# Side-chain swaps in an antibody Fv designed against ThiS

The target is thiamine biosynthesis protein ThiS: MPNLSLTVNGTDRSDVPTGTTVDGLLDILDMPHRDRGVAVAVDAEVVPRTAWATTVLADGDQVEVLVAVQGG

Starting Fv (chains H: and L:, each numbered sequentially): VH: EVQLVQSGAEVKKPGESLKISCKGSGYTFTDYLIGWVRQMPGKGLEWMGIINPDDSDTRYSPSFQGQVTISADKSISTAYLQWSSLKASDTAMYYCARASSKYLFAIYFPYWGQGTLVTVSS VL: QSVLTQPPSVSGAPGQRVTISCTGSSSRIENNISVHWYQQLPGTAPKLLIYGNKKRASGVPDRFSGSKSGTSASLAITGLQSEDEADYYCQSYYIGTGIMVFGGGTKLTVL

Predicted structure:
């Protein structure tokens, strides 16, 4: 299975397997508190938390992840 | 349909206060940020600040911090921009715009008000 | 400098292709931040054209396209028409701060 070519916060990634969801990407990025302080957009469209497990990433996707900064 | 309707044009003198409004309709007002943009005569667009109308969390451009107050009254789906003491240099067109979401990332403005012209002269 | 630099003006004849550049400074606006584009027709409010570097807003014809490479973004208009004569602004933001910036604007003249 080939990997996707996508970006996360503007940084190229080629280590994400085809079929990976938004939720799966957050696991790859080691995001420890997926139920608080994290928001995700794909191609500048916000993906609601309720859709993270069902939103499949595609080749060329531009992903932005915002982690709320609280205490640094 | 999503609409942002702004209050009418204003002619003021230096030192006077002013509060202009932006009423949103056709969507859930508290689900989206509202931004304010200044355009001085013959000049470009300048972002002034943005507010989350649900909790009133407000962020200002450094150039406008302390110069204006941005507020919202969610019970009437209205955002405000106000000055305590106008200057002649405040003469400009002021736009409100609805952001793409309520989050402080991936921010762009799909919907704009018609503008409020503020003229401040002696 | 935290600015987005655009050429002050561009021109083209009907049917031609023009491009408008938007270049970020090396200060607070990173090359990994999405760029958005607006059209402002004379006497009107700005209108969203392109968001997320390349996605067209609803109702925007496909002769408008966007791209981004490094710290530079580009708006391309093909099949230029007289109604395309307007000011064009790029816009970006600094992640996590709530700070947004517009480019200085580009006046497009259709010859």
């Amino acid at each position: 299975m080939p990997n996707l070519s996508l970006t996360v916060n503007g940084t190229d990634r080629s280590d994400v397997p085809t079929g990976t969801t938004v939720d799966g990407l957050l696991d790859i990025l080691d995001m420890p508190h997926r139920d608080r302080g994290v928001a995700v957009a794909v191609d500048a469209e916000v993906v609601p938390r309720t859709a993270w497990a069902t939103t499949v990433l595609a080749d060329g996707d531009q992903v932005e992840v915002l982690v709320a900064v609280q205490g640094g | 349909e999503v609409q942002l309707v702004q209050s009418g044009a204003e002619v003021k003198k230096p030192g006077e206060s002013l509060k202009i409004s932006c009423k949103g309709s056709g969507y859930t007002f508290t689900d989206y940020l509202i931004g304010w943009v200044r355009q001085m005569p013959g000049k470009g667009l300048e972002w002034m600040g943005i507010i989350n109308p649900d909790d009133s969390d407000t962020r200002y451009s450094p150039s406008f911090q302390g110069q204006v107050t941005i507020s919202a009254d969610k019970s009437i789906s209205t955002a405000y921009l106000q000055w305590s003491s106008l200057k002649a240099s405040d003469t400009a067109m002021y736009y409100c715009a609805r952001a793409s979401s309520k989050y402080l990332f991936a921010i762009y403005f799909p919907y704009w008000g018609q503008g409020t012209l503020v003229t401040v002269s002696s | 400098q935290s600015v987005l630099t655009q050429p002050p003006s561009v021109s083209g004849a009907p049917g031609q292709r023009v491009t408008i550049s938007c270049t970020g400074s090396s200060s607070r606006i990173e090359n990994n931040i999405s760029v958005h584009w607006y059209q402002q027709l004379p006497g009107t409010a700005p209108k969203l054209l392109i968001y997320g570097n390349k996605k067209r807003a609803s109702g925007v014809p496909d002769r408008f396209s966007g791209s981004k490479s490094g710290t530079s973004a580009s708006l391309a208009i093909t099949g230029l028409q007289s109604e395309d004569e307007a000011d064009y602004y790029c816009q970006s933001y600094y992640i996590g701060t709530g700070i947004m910036v517009f480019g200085g604007g580009t006046k497009l003249t259709v010859l």

Every structure and outcome below is a computed prediction, and none is a laboratory measurement.

## H:F105H, H:A106T and L:N53D

The starting Fv serves as the first reference. In its CDR-H3, H:Phe105 lies against target strand residues Ala39, Val40, Ala41, Glu64 and Leu66, and H:Ala106 touches target Ala44. In CDR-L2, L:Asn53 hydrogen-bonds to target Gln62.

Following H:F105H, H:A106T and L:N53D, the complex is predicted to be less stable, and the reference stands. The mutant cannot be placed reliably on the target. Added polarity may suit this largely nonpolar patch poorly, but no single swap can be blamed.

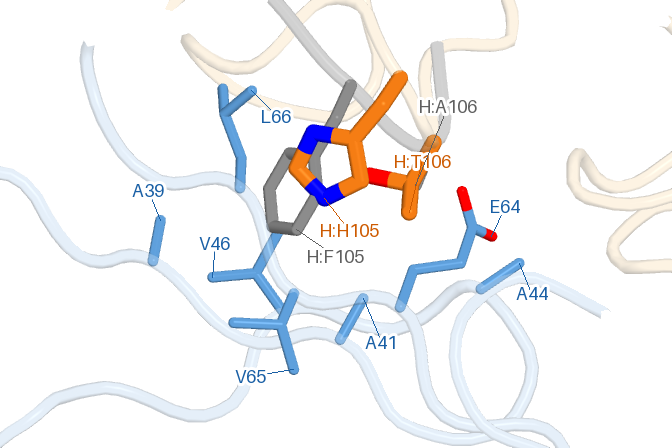
H:F105H and H:A106T, overlaid on the reference pose near target Ala41, Ala44, Glu64 and Leu66, with old side chains gray, new ones orange and target residues blue. The close-ups each come from a single predicted structure, whose polar contacts are dashed; only those that persist from model to model count as bonds in the text.

## H:F105Y, L:K54H and L:I95H

This mutant adds a hydroxyl to H:Phe105, on the target's strands, and puts histidine at two light-chain positions. L:Lys54 in CDR-L2 has no lasting target contact, while L:Ile95 in CDR-L3 grazes target Asn9 and Leu66.

The mutant is predicted to bind worse and is dropped. Its pose is uncertain. A larger, more polar ring at H:105 could crowd the strands, although either histidine might also contribute.

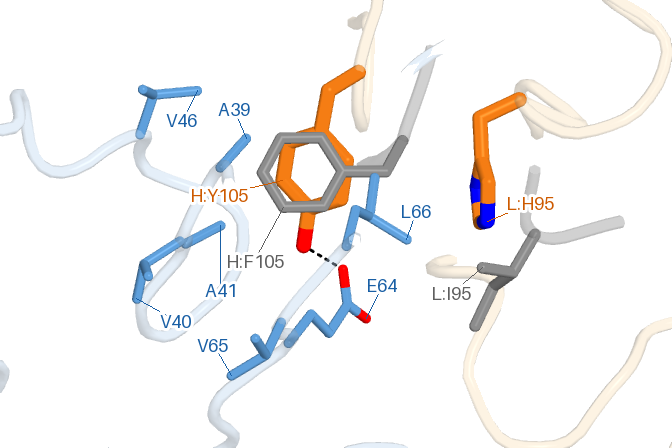
H:F105Y and L:I95H with target Ala39, Ala41, Glu64 and Leu66.

## L:N32D

L:Asn32 in CDR-L1 rests against target loop residue Gly10, and aspartate keeps its shape while adding a negative charge.

Our model estimates that L:N32D diminishes binding. No dependable pose emerges, but repulsion from the nearby target Asp12 is a plausible cause.

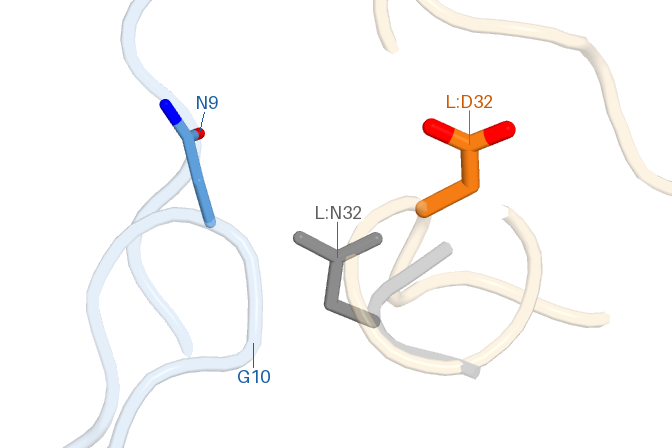
L:N32D, overlaid on the reference pose beside target Asn9 and Gly10.

## H:S101W

H:Ser101 in CDR-H3, which only brushes target Val46, becomes tryptophan.

The H:S101W swap seems to hurt predicted binding. The new contacts are unresolved, though the indole may need more room than this position offers.

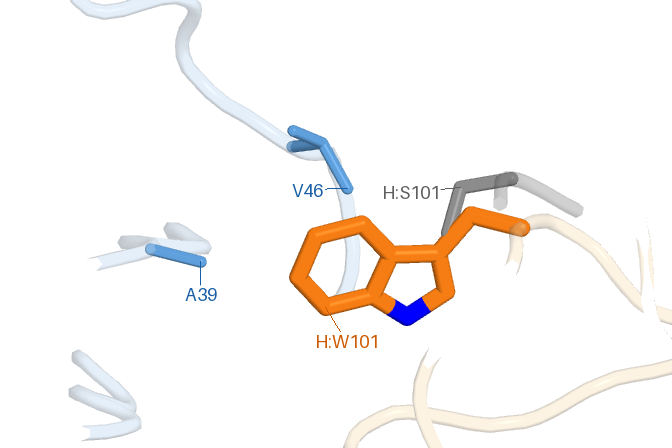
H:S101W with target Ala39 and Val46.

## H:F105Y, H:Y108L and L:I95Y

Tyrosine replaces both H:Phe105, on the target's strands, and L:Ile95, near target Asn9 and Leu66. Leucine replaces H:Tyr108 in CDR-H3, which leans on target Ala44 and hydrogen-bonds to its backbone.

In the prediction, this mutant seems to bind less strongly than the reference, and it has no trustworthy pose. Both mutants containing H:F105Y fall behind, which casts suspicion on that swap without isolating it.

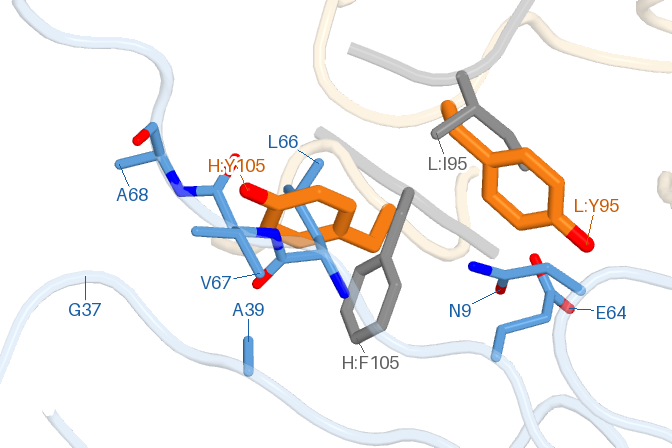
H:F105Y and L:I95Y, overlaid on the reference pose near target Asn9, Ala39, Glu64 and Leu66.

## L:Y51N

The framework residue L:Tyr51 lies against target Glu45 and hydrogen-bonds to it. Asparagine is also polar, but shorter and without a ring.

Following L:Y51N, the modelled complex is less stable, so the starting Fv remains the reference. The mutant's placement is unclear, and lost ring contact with target Glu45 is only a likely explanation.

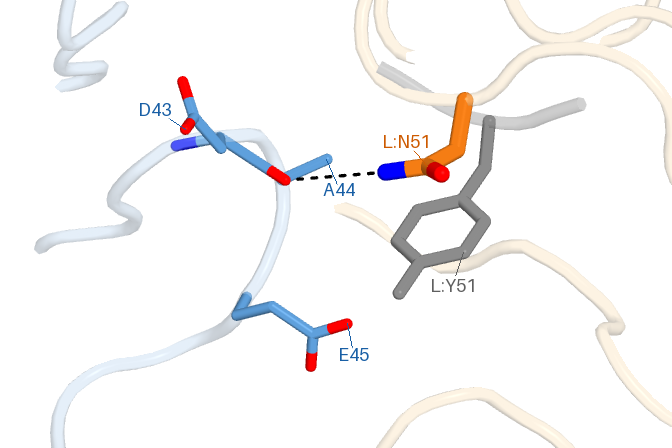
L:Y51N with target Asp43, Ala44 and Glu45.

## H:F105V

Valine, a compact branched hydrophobe, replaces the H:Phe105 ring that spans target Ala39, Val40, Ala41, Glu64 and Leu66.

The H:F105V mutant is kept as the new reference, since it is predicted to bind far better. H:Val105 sits against target Ala41, Glu64 and Leu66. A smaller side chain probably lets CDR-H3 settle onto the strands while staying nonpolar. This reading also fits the histidine and tyrosine mutants, which retain a ring here.

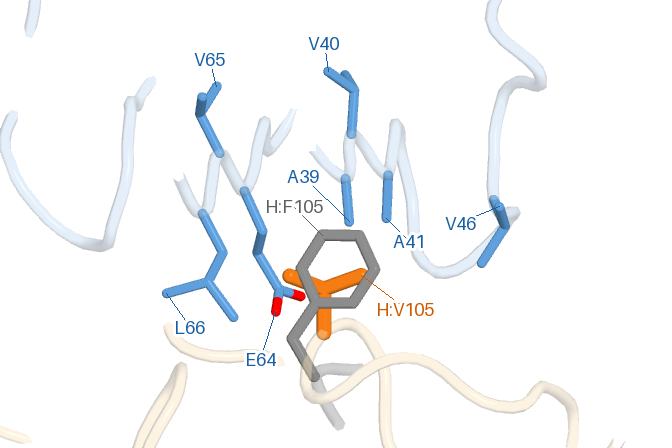
H:F105V with target Ala39, Val40, Ala41, Glu64 and Leu66.

## L:G52V

L:Gly52 in CDR-L2 makes glancing contact with target Ala44. Valine adds a branched side chain where there was none.

Our model estimates that L:G52V greatly diminishes binding, and it finds no reliable pose. Valine may collide with the target loop or disfavor a backbone conformation that glycine allows. A residue with little contact does not necessarily have spare room.

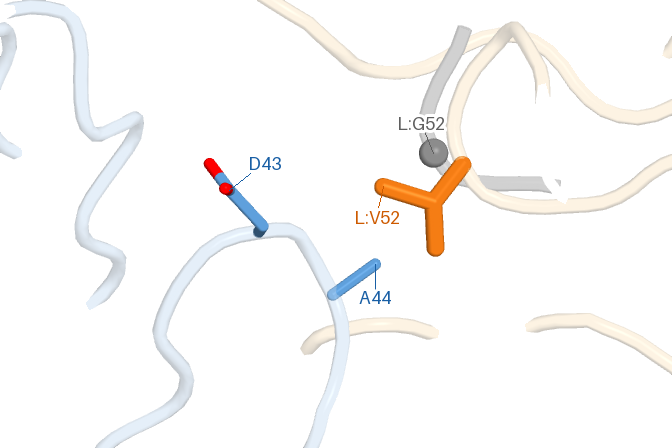
L:G52V with target Asp43 and Ala44.

## L:G96N

L:Gly96 in CDR-L3, just within reach of target Leu66, becomes asparagine.

The L:G96N swap seems to help predicted binding and joins H:F105V in the reference. L:Asn96 hydrogen-bonds to the backbone of target Asn9, while L:Tyr93 loses its hydrogen bond and close contact with target Glu64. The new hold on the target loop apparently outweighs that loss.

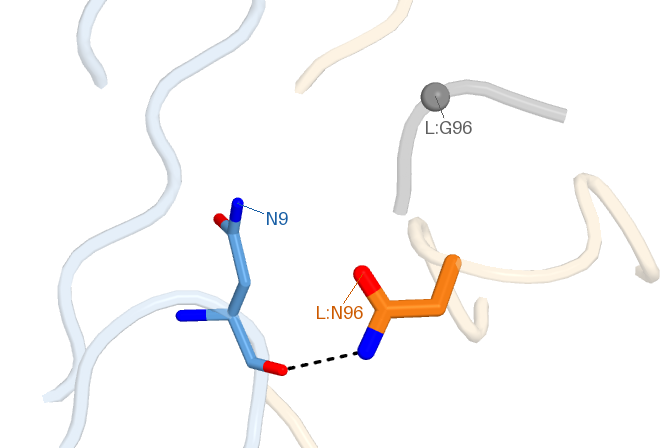
L:G96N beside target Asn9, with the earlier binder overlaid on the mutant's pose.

## L:Y51N alongside H:Val105 and L:Asn96

L:Y51N recurs in the updated reference, where L:Tyr51 still offers target Glu45 both its ring and a hydrogen bond.

It seems from the prediction that this mutant binds far less strongly than the reference. L:Asn51 still hydrogen-bonds to target Glu45 but no longer lies against it, and H:Tyr108 loses its bond to the backbone of target Ala44. A polar link alone appears insufficient, perhaps because the ring helps seat this target loop.

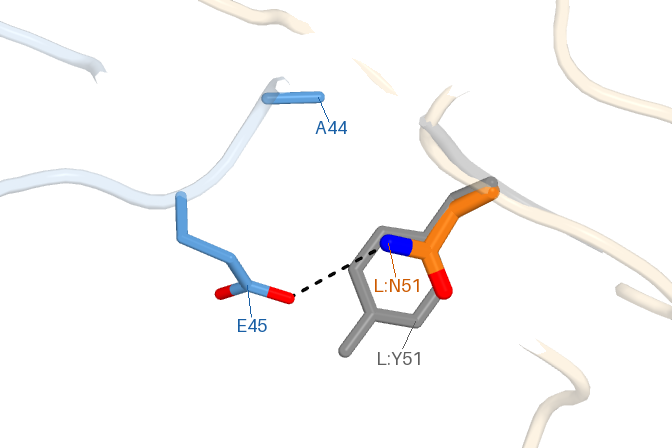
L:Y51N with target Ala44 and Glu45.

## L:N31Q, L:Y51F and L:I95L

L:Asn31 in CDR-L1 has no persistent target contact, L:Tyr51 engages target Glu45, and L:Ile95 now rests on target Asn9 and Glu64.

Following L:N31Q, L:Y51F and L:I95L, the complex is computed to be less stable. L:Gln31 still has no steady partner, L:Leu95 meets target Asn9 and Leu66, and L:Phe51 touches target Glu45 without a hydrogen bond. The missing hydroxyl is a reasonable suspect, but its effect cannot be separated from those of the other swaps.

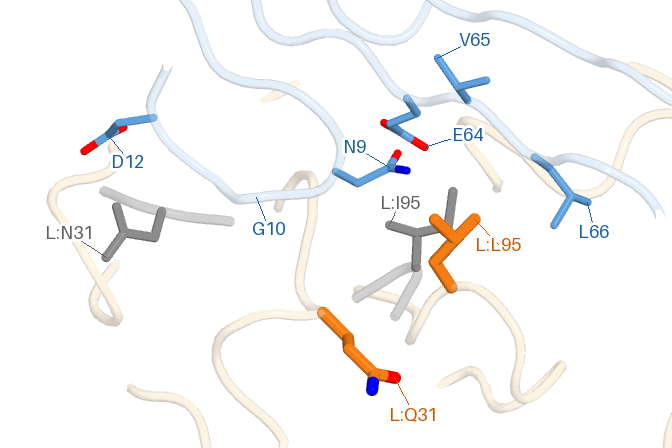
L:I95L and L:N31Q with target Asn9, Gly10, Asp12, Glu64 and Leu66.

## L:N53Q

L:Asn53 hydrogen-bonds to target Gln62, and glutamine extends its amide by one methylene.

The L:N53Q mutant shows no clear gain or loss in predicted binding, so the reference keeps asparagine. L:Gln53 also bonds to target Gln62, which suggests that either length can reach this flexible partner.

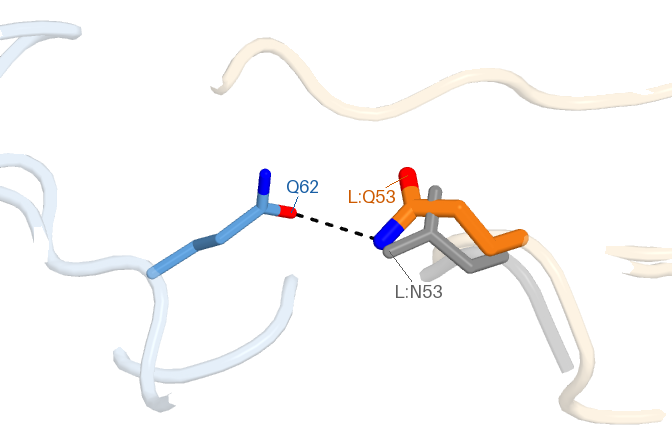
L:N53Q with target Gln62.

## H:L104W, H:Y108F and L:Y93W

Tryptophan replaces H:Leu104 in CDR-H3 and L:Tyr93 in CDR-L3, which only skim target Leu66 and Glu64, respectively. Phenylalanine replaces H:Tyr108, which touches target Ala44 and bonds to its backbone.

Our model estimates that these swaps boost binding, and all three enter the reference. H:Trp104 lies against target Leu66, H:Phe108 stays on target Ala44 without the hydrogen bond, and L:Trp93 remains marginal at target Glu64. Better burial of target Leu66 may explain the gain, but the credit belongs to the set.

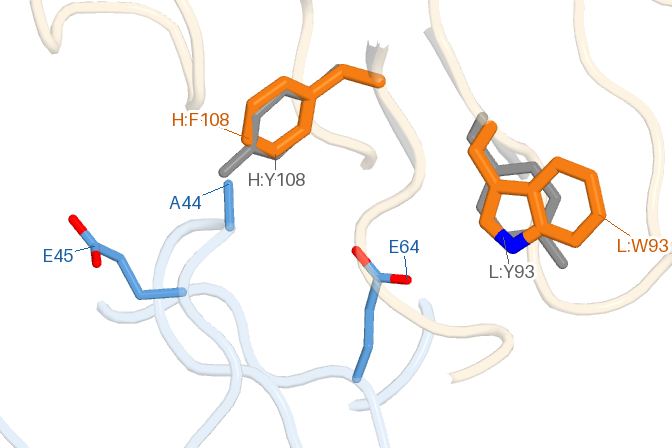
H:Y108F and L:Y93W with target Ala44, Glu45 and Glu64.

## L:N32Y, L:K55E and L:N96Q

L:Asn32 now contacts target Thr7 and Gly10. It hydrogen-bonds to target Asp12 and the Gly10 backbone, and its own backbone bonds to target Gln62. L:Lys55 in CDR-L2 forms a salt bridge with target Glu45 and bonds to the backbone of target Asp43. L:Asn96 holds the backbone of target Asn9.

Together, L:N32Y, L:K55E and L:N96Q seem to hurt predicted binding severely. L:Tyr32 touches target Gly10 and Asp12 but retains only the hydrogen bond to Asp12. L:Glu55 disengages, and L:Gln96 scarcely reaches target Asn9. Charge reversal beside an acidic loop and the lost backbone bonds could all contribute, in unknown shares.

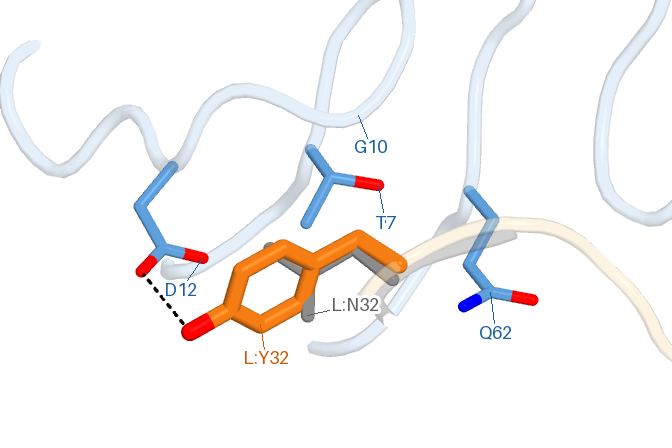
L:N32Y with target Thr7, Gly10, Asp12 and Gln62.

## L:S34F

L:Ser34 in CDR-L1 hydrogen-bonds to target Gln62. Phenylalanine exchanges its small hydroxyl for a large nonpolar ring.

The L:S34F mutant is expected to bind far less strongly than the reference. L:Phe34 presses against target Asp43, Ala44, Gln62 and Glu64, and L:Lys55 gains contact with target Asp43. However, the serine's hydrogen bond disappears, as does the one between L:Asn96 and target Asn9. The ring probably wedges into a mostly polar site and shifts the interface, so that broader contact brings a poorer fit.

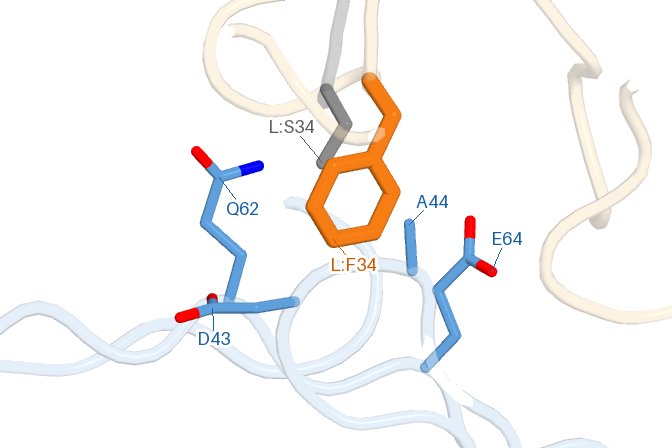
L:S34F with target Asp43, Ala44, Gln62 and Glu64.

## The Fv with H:L104W, H:F105V, H:Y108F, L:Y93W and L:G96N

The best design overall carries these five swaps. Its interface is modelled with confidence, and it is predicted to bind far better than the starting Fv.

Its sequence is: VH: EVQLVQSGAEVKKPGESLKISCKGSGYTFTDYLIGWVRQMPGKGLEWMGIINPDDSDTRYSPSFQGQVTISADKSISTAYLQWSSLKASDTAMYYCARASSKYWVAIFFPYWGQGTLVTVSS VL: QSVLTQPPSVSGAPGQRVTISCTGSSSRIENNISVHWYQQLPGTAPKLLIYGNKKRASGVPDRFSGSKSGTSASLAITGLQSEDEADYYCQSWYINTGIMVFGGGTKLTVL

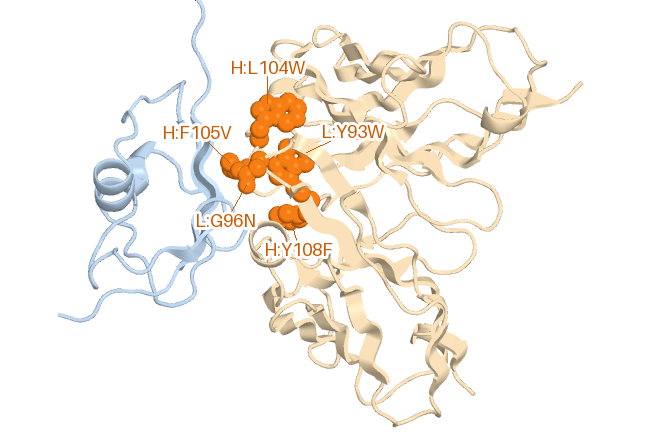
The whole final complex, with the target pale blue, the binder pale orange and the side chains that differ from the start as orange spheres.

On the target's strands, the predictions favor a nonpolar CDR-H3 with carefully sized side chains. The clearest preference is for a compact valine over a ring at H:105, facing target Ala39, Ala41 and Glu64. Around it, H:Tyr103 covers target Ala39 and Val46, H:Trp104 covers target Leu66, and H:Ala106 and H:Phe108 meet target Ala44. The choices at H:104 and H:108 are supported only jointly with L:Trp93.

At the target's loops, the predictions favor polar partners from the light chain. These are asparagine at L:32 and L:96 for the target stretch from Asn9 to Asp12, and serine at L:34 with either amide at L:53 for target Gln62. Target Glu45 is best served by tyrosine at L:51 and probably a positive charge at L:55. The predictions argue against bulk at H:101, L:34 and L:52, against removing the ring at L:51, and against acidic side chains near the target's own carboxylates.